# Fitting a nanobody to a head-to-tail stopper

Let's begin with an aspartate. It sits between an isoleucine and a glycine in a loop of our target, the head-to-tail stopper from Corynebacterium, where an asparagine and an arginine of our starting nanobody both meet it.

The target sequence: MIWQTPLRVVKAGREPDPYNPKGGKLTLDPDNGATLQDEEFLVECQPVELAEDTAAGTRVHTRTSWQVITRPGAHIDGLDATDGVLVDGIDGVLEIVGEIGRVNHDRLGHDEFTVTRWEG

The starting nanobody: QVQLQESGGGLVQAGGSLRLSCAASGSTSSIGNMGWYRQAPGKQRELVAVITDYGALYADSVKGRFTISRDNAKNTVYLQMDSLRPEDTAVYYCNARLRSPYPESYWGQGTQVTVSS

Co-folded model of the target and the binder:
Amino acid sequence: MIWQTPLRVVKAGREPDPYNPKGGKLTLDPDNGATLQDEEFLVECQPVELAEDTAAGTRVHTRTSWQVITRPGAHIDGLDATDGVLVDGIDGVLEIVGEIGRVNHDRLGHDEFTVTRWEG
Amino acid sequence: QVQLQESGGGLVQAGGSLRLSCAASGSTSSIGNMGWYRQAPGKQRELVAVITDYGALYADSVKGRFTISRDNAKNTVYLQMDSLRPEDTAVYYCNARLRSPYPESYWGQGTQVTVSS
Repeated sequence: MIWQTPLRVVKAGREPDPYNPKGGKLTLDPDNGATLQDEEFLVECQPVELAEDTAAGTRVHTRTSWQVITRPGAHIDGLDATDGVLVDGIDGVLEIVGEIGRVNHDRLGHDEFTVTRWEG
Repeated sequence: QVQLQESGGGLVQAGGSLRLSCAASGSTSSIGNMGWYRQAPGKQRELVAVITDYGALYADSVKGRFTISRDNAKNTVYLQMDSLRPEDTAVYYCNARLRSPYPESYWGQGTQVTVSS
């Protein structure tokens, strides 16, 4: 059963910056303006691994991540790579890694992106 | 293995308040997010509120009226529901998600909330 995992967008907020109110750091913290969108998307969501190097050049640990793919013909309009998601069955708020792949096609277009746990 | 038990549902008139509780037992140390979902007859289940390590997130339809909170010493999550409306009528389900790389969550049996006009 594919494309059955519920997902909701968490729109990024901004941390307070009294000297630059429109330039505050983007955040997924609900106390700093991150908000949950009501619209639910049904996606395919599969674990993947992202390799990370240390400052010493030693490969230490892979970071658990998930590849998200929307249904053919479905897009998550307005999703920005600085936003996050809640995915049914997965703990935490997930942040987007890298860019959102947007495949535009009349019937087969979709969005795809990689997410990992946001850790504050 | 985690077991969830909801309580606090019932019949209330519009504008009233209810407080739902969800007690977790079993292997509770691996629990991450906890939350409340609801399902009205003939509708799909919808997320109401979730509490994470970094705070609470709410569906727009309940924001400002409902408050989710957690007492980690009691392994219990609460949903304070104020200014209730007839459209809040539903079975409310508690959900707990595990801190696992694989999707895994547990559900309670549900508690009925009925809001009369």

Numbering runs sequentially along each chain, which makes that aspartate D91. Nobody has measured binding here: every structure and effect comes from a prediction model. Each variant makes one swap in the best design so far, which we'll call the parent.

## P103->A

We start in CDR3 with P103->A, and predicted affinity is lower. The proline rests against target G89 and I90; with alanine, the binder cannot be placed reliably. The ring probably supplies both contact surface and a stiffer backbone. We keep proline.

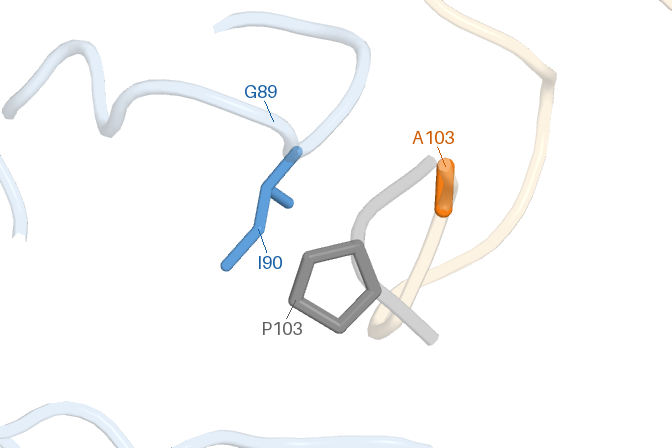
P103->A overlaid on the parent's pose, with the old side chain gray, the new one orange, and target G89 and I90 blue. Dashes in these pictures mark polar contacts in a single prediction; the discussion ignores those that don't recur across predictions.

## A56->I

In CDR2, A56->I makes the modelled interaction much weaker. Alanine just grazes target P30, and isoleucine leaves the docking uncertain. There may be too little room for a larger, branched side chain.

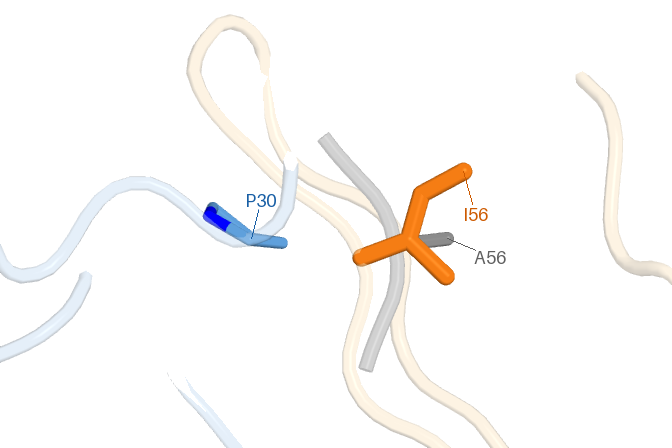
A56->I overlaid on the parent's pose, beside target P30.

## Y58->M

Y58->M, also in CDR2, is predicted to be harmful. The tyrosine only brushes target L36, yet methionine yields no trustworthy complex. So faint a contact doesn't explain the loss.

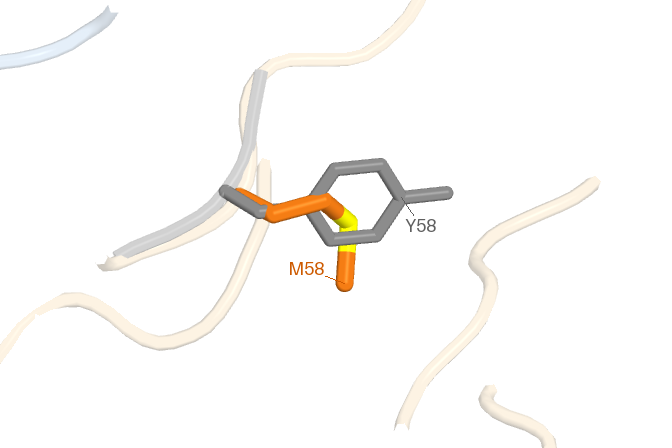
Y58->M overlaid on the parent's pose, with no target residue close enough to draw.

## L57->F

Next door, L57->F gives higher predicted affinity. Leucine lies against target P30, T35 and L36. Phenylalanine keeps P30 and L36 and trades T35 for V10, A34, L86 and V93, while the binder's T52 also meets V93. The broad ring seems to cover this hydrophobic patch more fully. This variant becomes the parent.

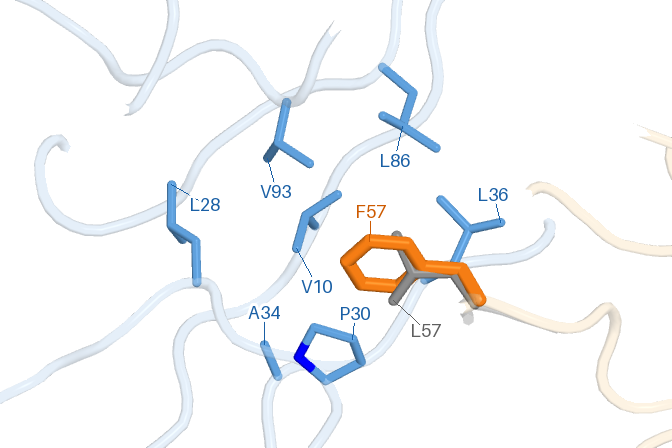
L57->F among target V10, L28, P30, A34, L36, L86 and V93.

## Y102->S

Back in CDR3, Y102->S is predicted to be harmless, though it gains nothing. Tyrosine leans on target P47, whereas serine finds no lasting partner, so that contact apparently contributes little. The parent stays.

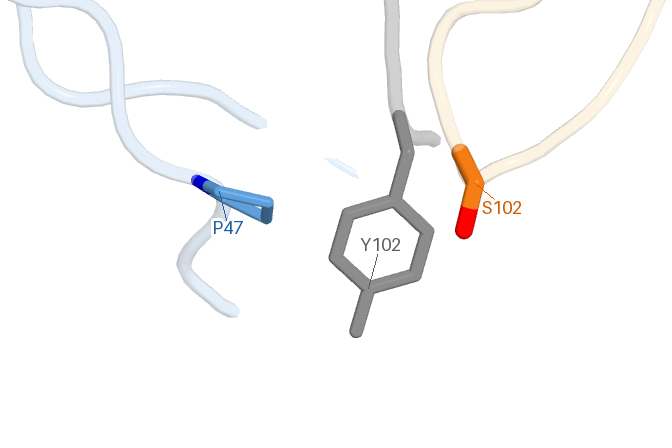
Y102->S beside target P47.

## G32->N

With G32->N in CDR1, the modelled interaction gets weaker. Glycine lightly touches target D91; asparagine hydrogen-bonds to the backbone of target I90, and the binder shifts. Its L47 and Y54 gain contacts, but its N33 loses hydrogen bonds to target D91 and G92, and its R97 approaches the similarly charged target R8. Those costs seem to outweigh the gains, and glycine stays.

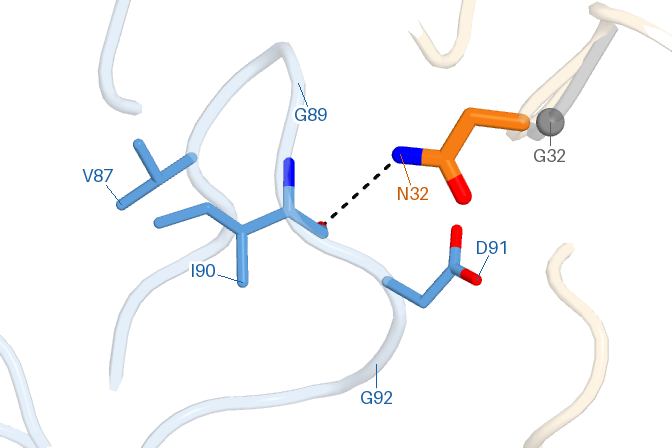
G32->N near target V87 and G89 through G92, with the parent overlaid on the new pose.

## Y102->W

Now take Y102->W in CDR3: predicted affinity is about the same. Tryptophan sits against target P47 just as tyrosine does. Together with the serine result, this suggests that size matters little here. We keep tyrosine.

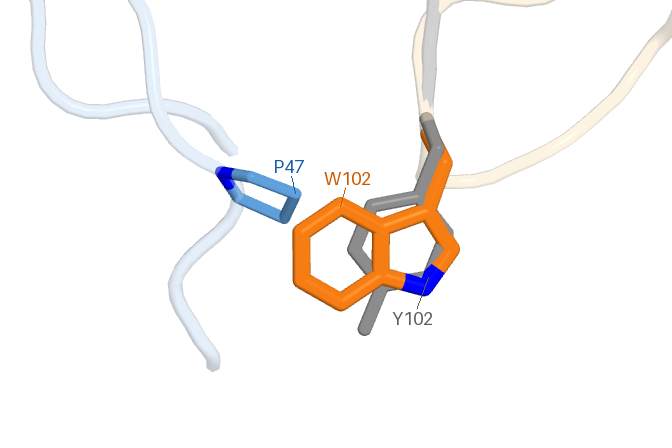
Y102->W beside target P47.

## Y54->W

The same swap in CDR2, Y54->W, is predicted to be helpful. Tyrosine lies along target W118, E119 and G120, hydrogen-bonding to E119. Tryptophan gives up those bonds, keeps W118, and reaches L28, D29 and V93. Its larger nonpolar face is plausibly worth more than polar bonds that water can replace. We carry it forward.

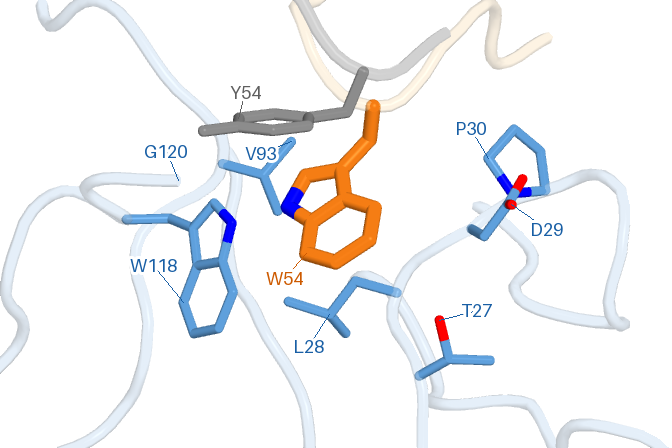
Y54->W among target T27 through P30, V93, W118 and G120.

## A56->V

For A56->V in CDR2, predicted affinity is far lower. Alanine's light touch on target P30 gives way to an uncertain binding arrangement. Valine, like isoleucine, branches right beside the backbone, so both may crowd the interface or strain the loop.

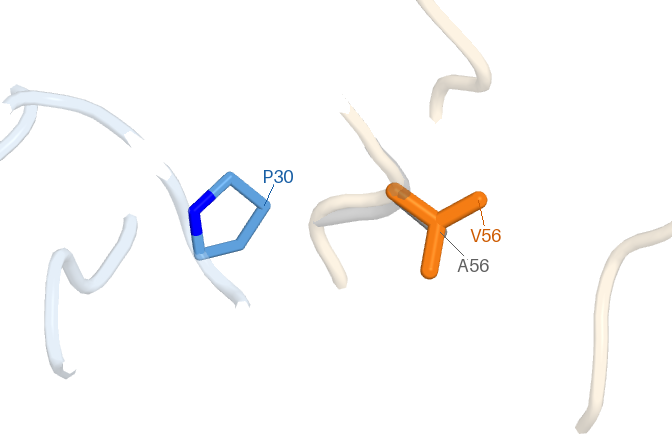
A56->V beside target P30.

## S100->A

In CDR3, S100->A is predicted to be very harmful. Serine skims target W66 and R117, and alanine holds no persistent contact. That hardly explains so large an effect; perhaps the hydroxyl helps shape the loop.

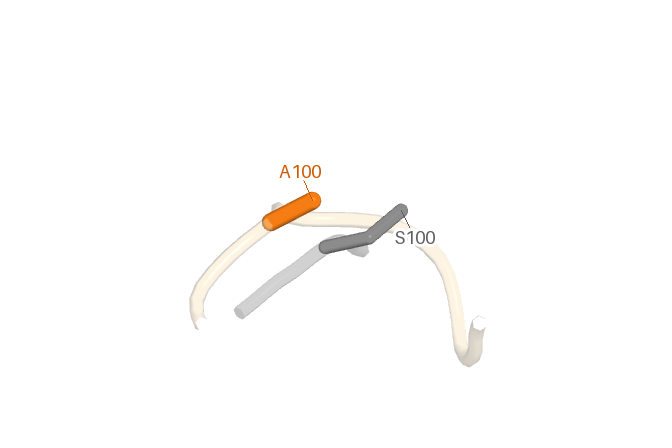
S100->A, with no target residue near enough to show.

## N33->K

N33->K in CDR1 leaves the modelled interaction far weaker. N33 hydrogen-bonds through its backbone to target D91, and also bonds to the backbone of G92. With lysine, no dependable placement emerges. You might expect a positive charge to suit an aspartate, but this close fit seems to need the short, neutral amide.

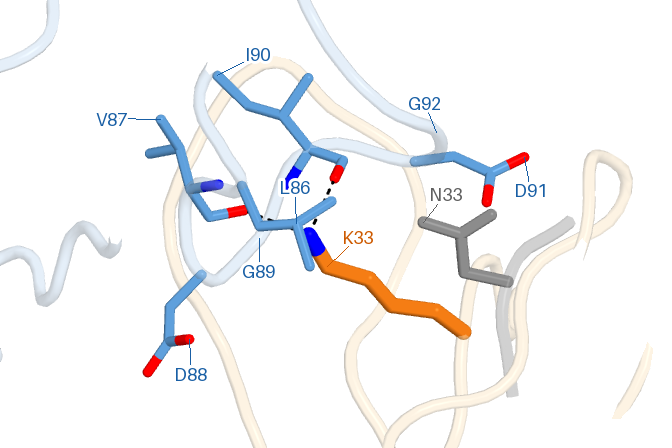
N33->K alongside target L86 through G92.

## S105->Q

Toward the end of CDR3 comes S105->Q, and the modelled interaction gets stronger. Serine scarcely reaches target G89. Glutamine settles against it and hydrogen-bonds to D88, presumably because the longer side chain brings its amide within range. This is our new parent.

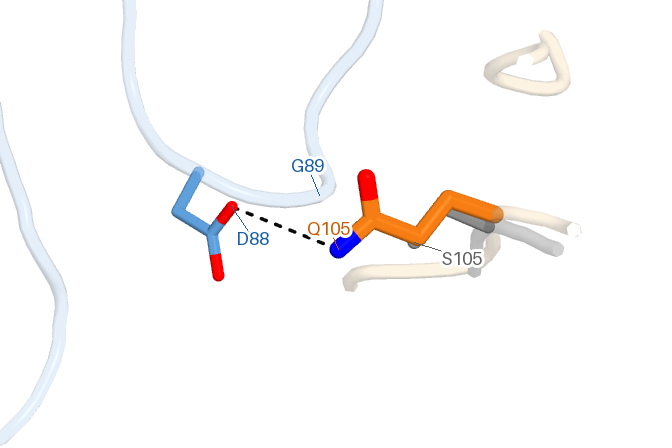
S105->Q beside target D88 and G89.

## S100->P

Predicted affinity drops sharply with S100->P in CDR3. In place of serine's glancing contact with target W66 and R117, we get an unreliable complex. Proline restricts the backbone and, like alanine, lacks a hydroxyl, which again suggests a structural job for serine.

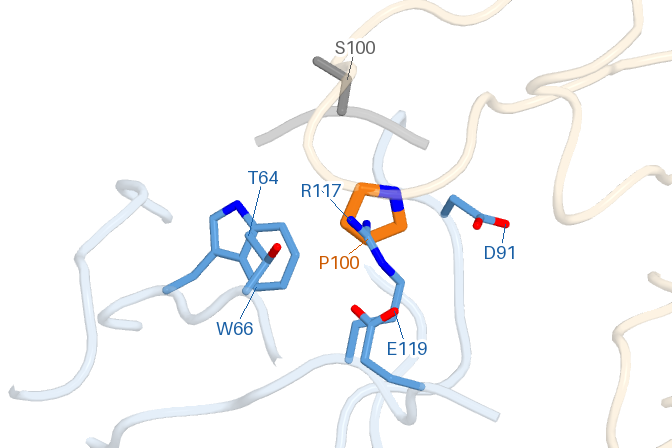
S100->P overlaid on the parent's pose, near target T64, W66, D91, R117 and E119.

## E104->T

E104->T, in CDR3, leaves predicted affinity essentially unchanged. Both residues make a backbone-to-backbone hydrogen bond with target G89, which probably explains why the side chain can vary. Glutamate stays.

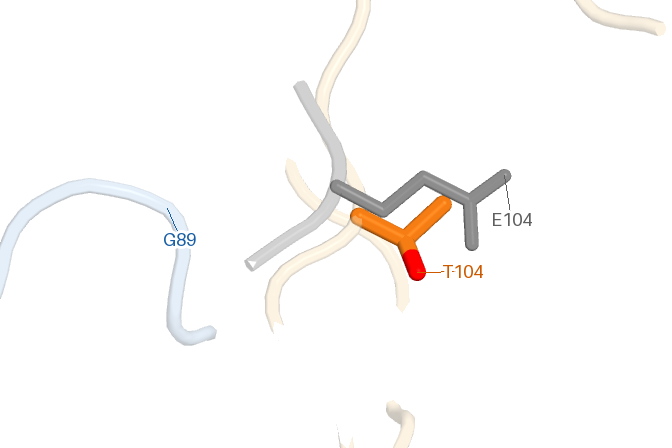
E104->T beside target G89.

## D53->Q

Over in CDR2, D53->Q is predicted to be neutral. Aspartate has no consistent partner on the target, while glutamine touches G92 and V93 and hydrogen-bonds to the V93 backbone. The contacts don't tell us why this brings no gain. We keep the parent.

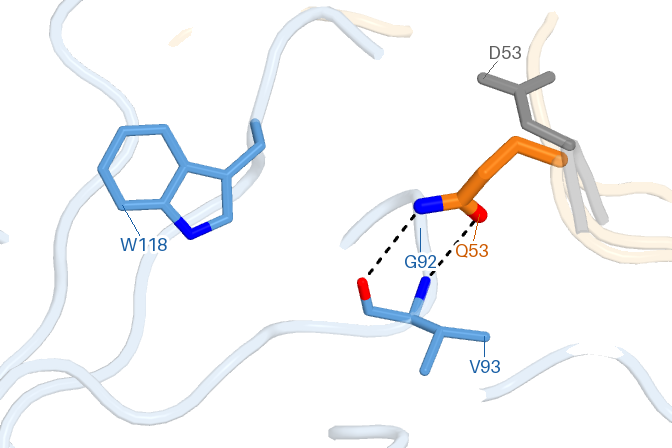
D53->Q near target G92, V93 and W118.

## L98->Y

With L98->Y in CDR3, the modelled interaction gets much weaker. Leucine's marginal contact with target D91 becomes an equally marginal one with G89, which explains little. The bulkier ring might disturb the loop between the binder's R97 and R99. Leucine stays.

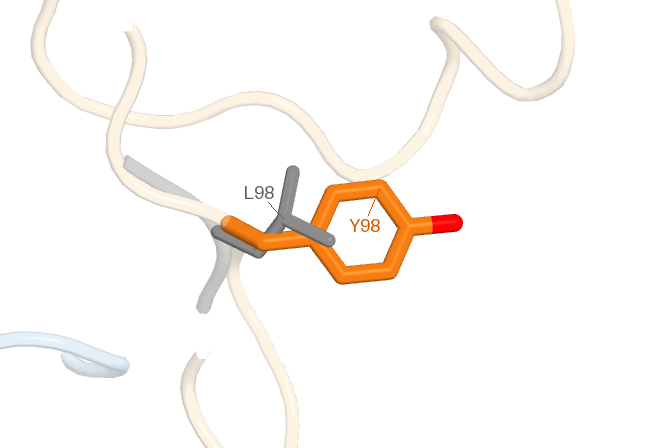
L98->Y with the parent overlaid on the new pose and no target residue close enough to draw.

## L57->F, Y54->W and S105->Q together

Our best design carries these three swaps. Its predicted affinity is far higher than that of the start, and its interface is modelled with confidence.

Its sequence: QVQLQESGGGLVQAGGSLRLSCAASGSTSSIGNMGWYRQAPGKQRELVAVITDWGAFYADSVKGRFTISRDNAKNTVYLQMDSLRPEDTAVYYCNARLRSPYPEQYWGQGTQVTVSS

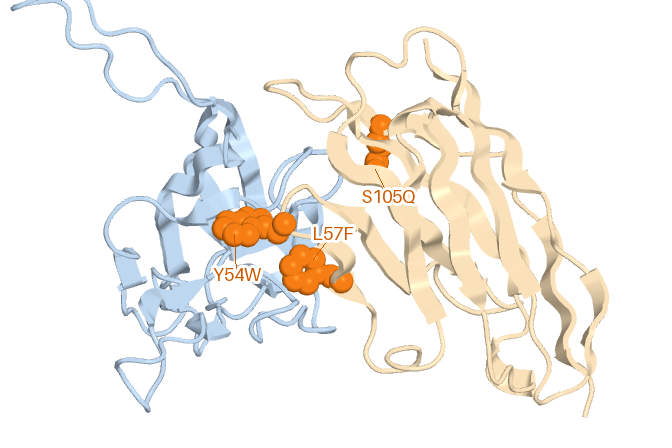
The final complex, with the target pale blue, the binder pale orange, and the side chains from L57->F, Y54->W and S105->Q as orange spheres.

So what does this target want? The predictions favor large aromatics at two CDR2 positions: F57 against target V10, P30 and A34 through L36, and W54 against target L28, D29, V93 and W118.

Along the target's acidic loop, they favor well-placed polar groups. The binder's N33 bonds to D91 and G92, its Q105 reaches D88, and its R97 and R99, neither tested by a swap, form salt bridges with D88 and D91 respectively.

Binder positions 53, 102 and 104 tolerate the swaps we've seen without improving. The predictions argue against branching at 56, lysine at 33, asparagine at 32 and tyrosine at 98. They also favor keeping P103, along with Y58 and S100, two residues that seem to matter even though they hardly meet the target.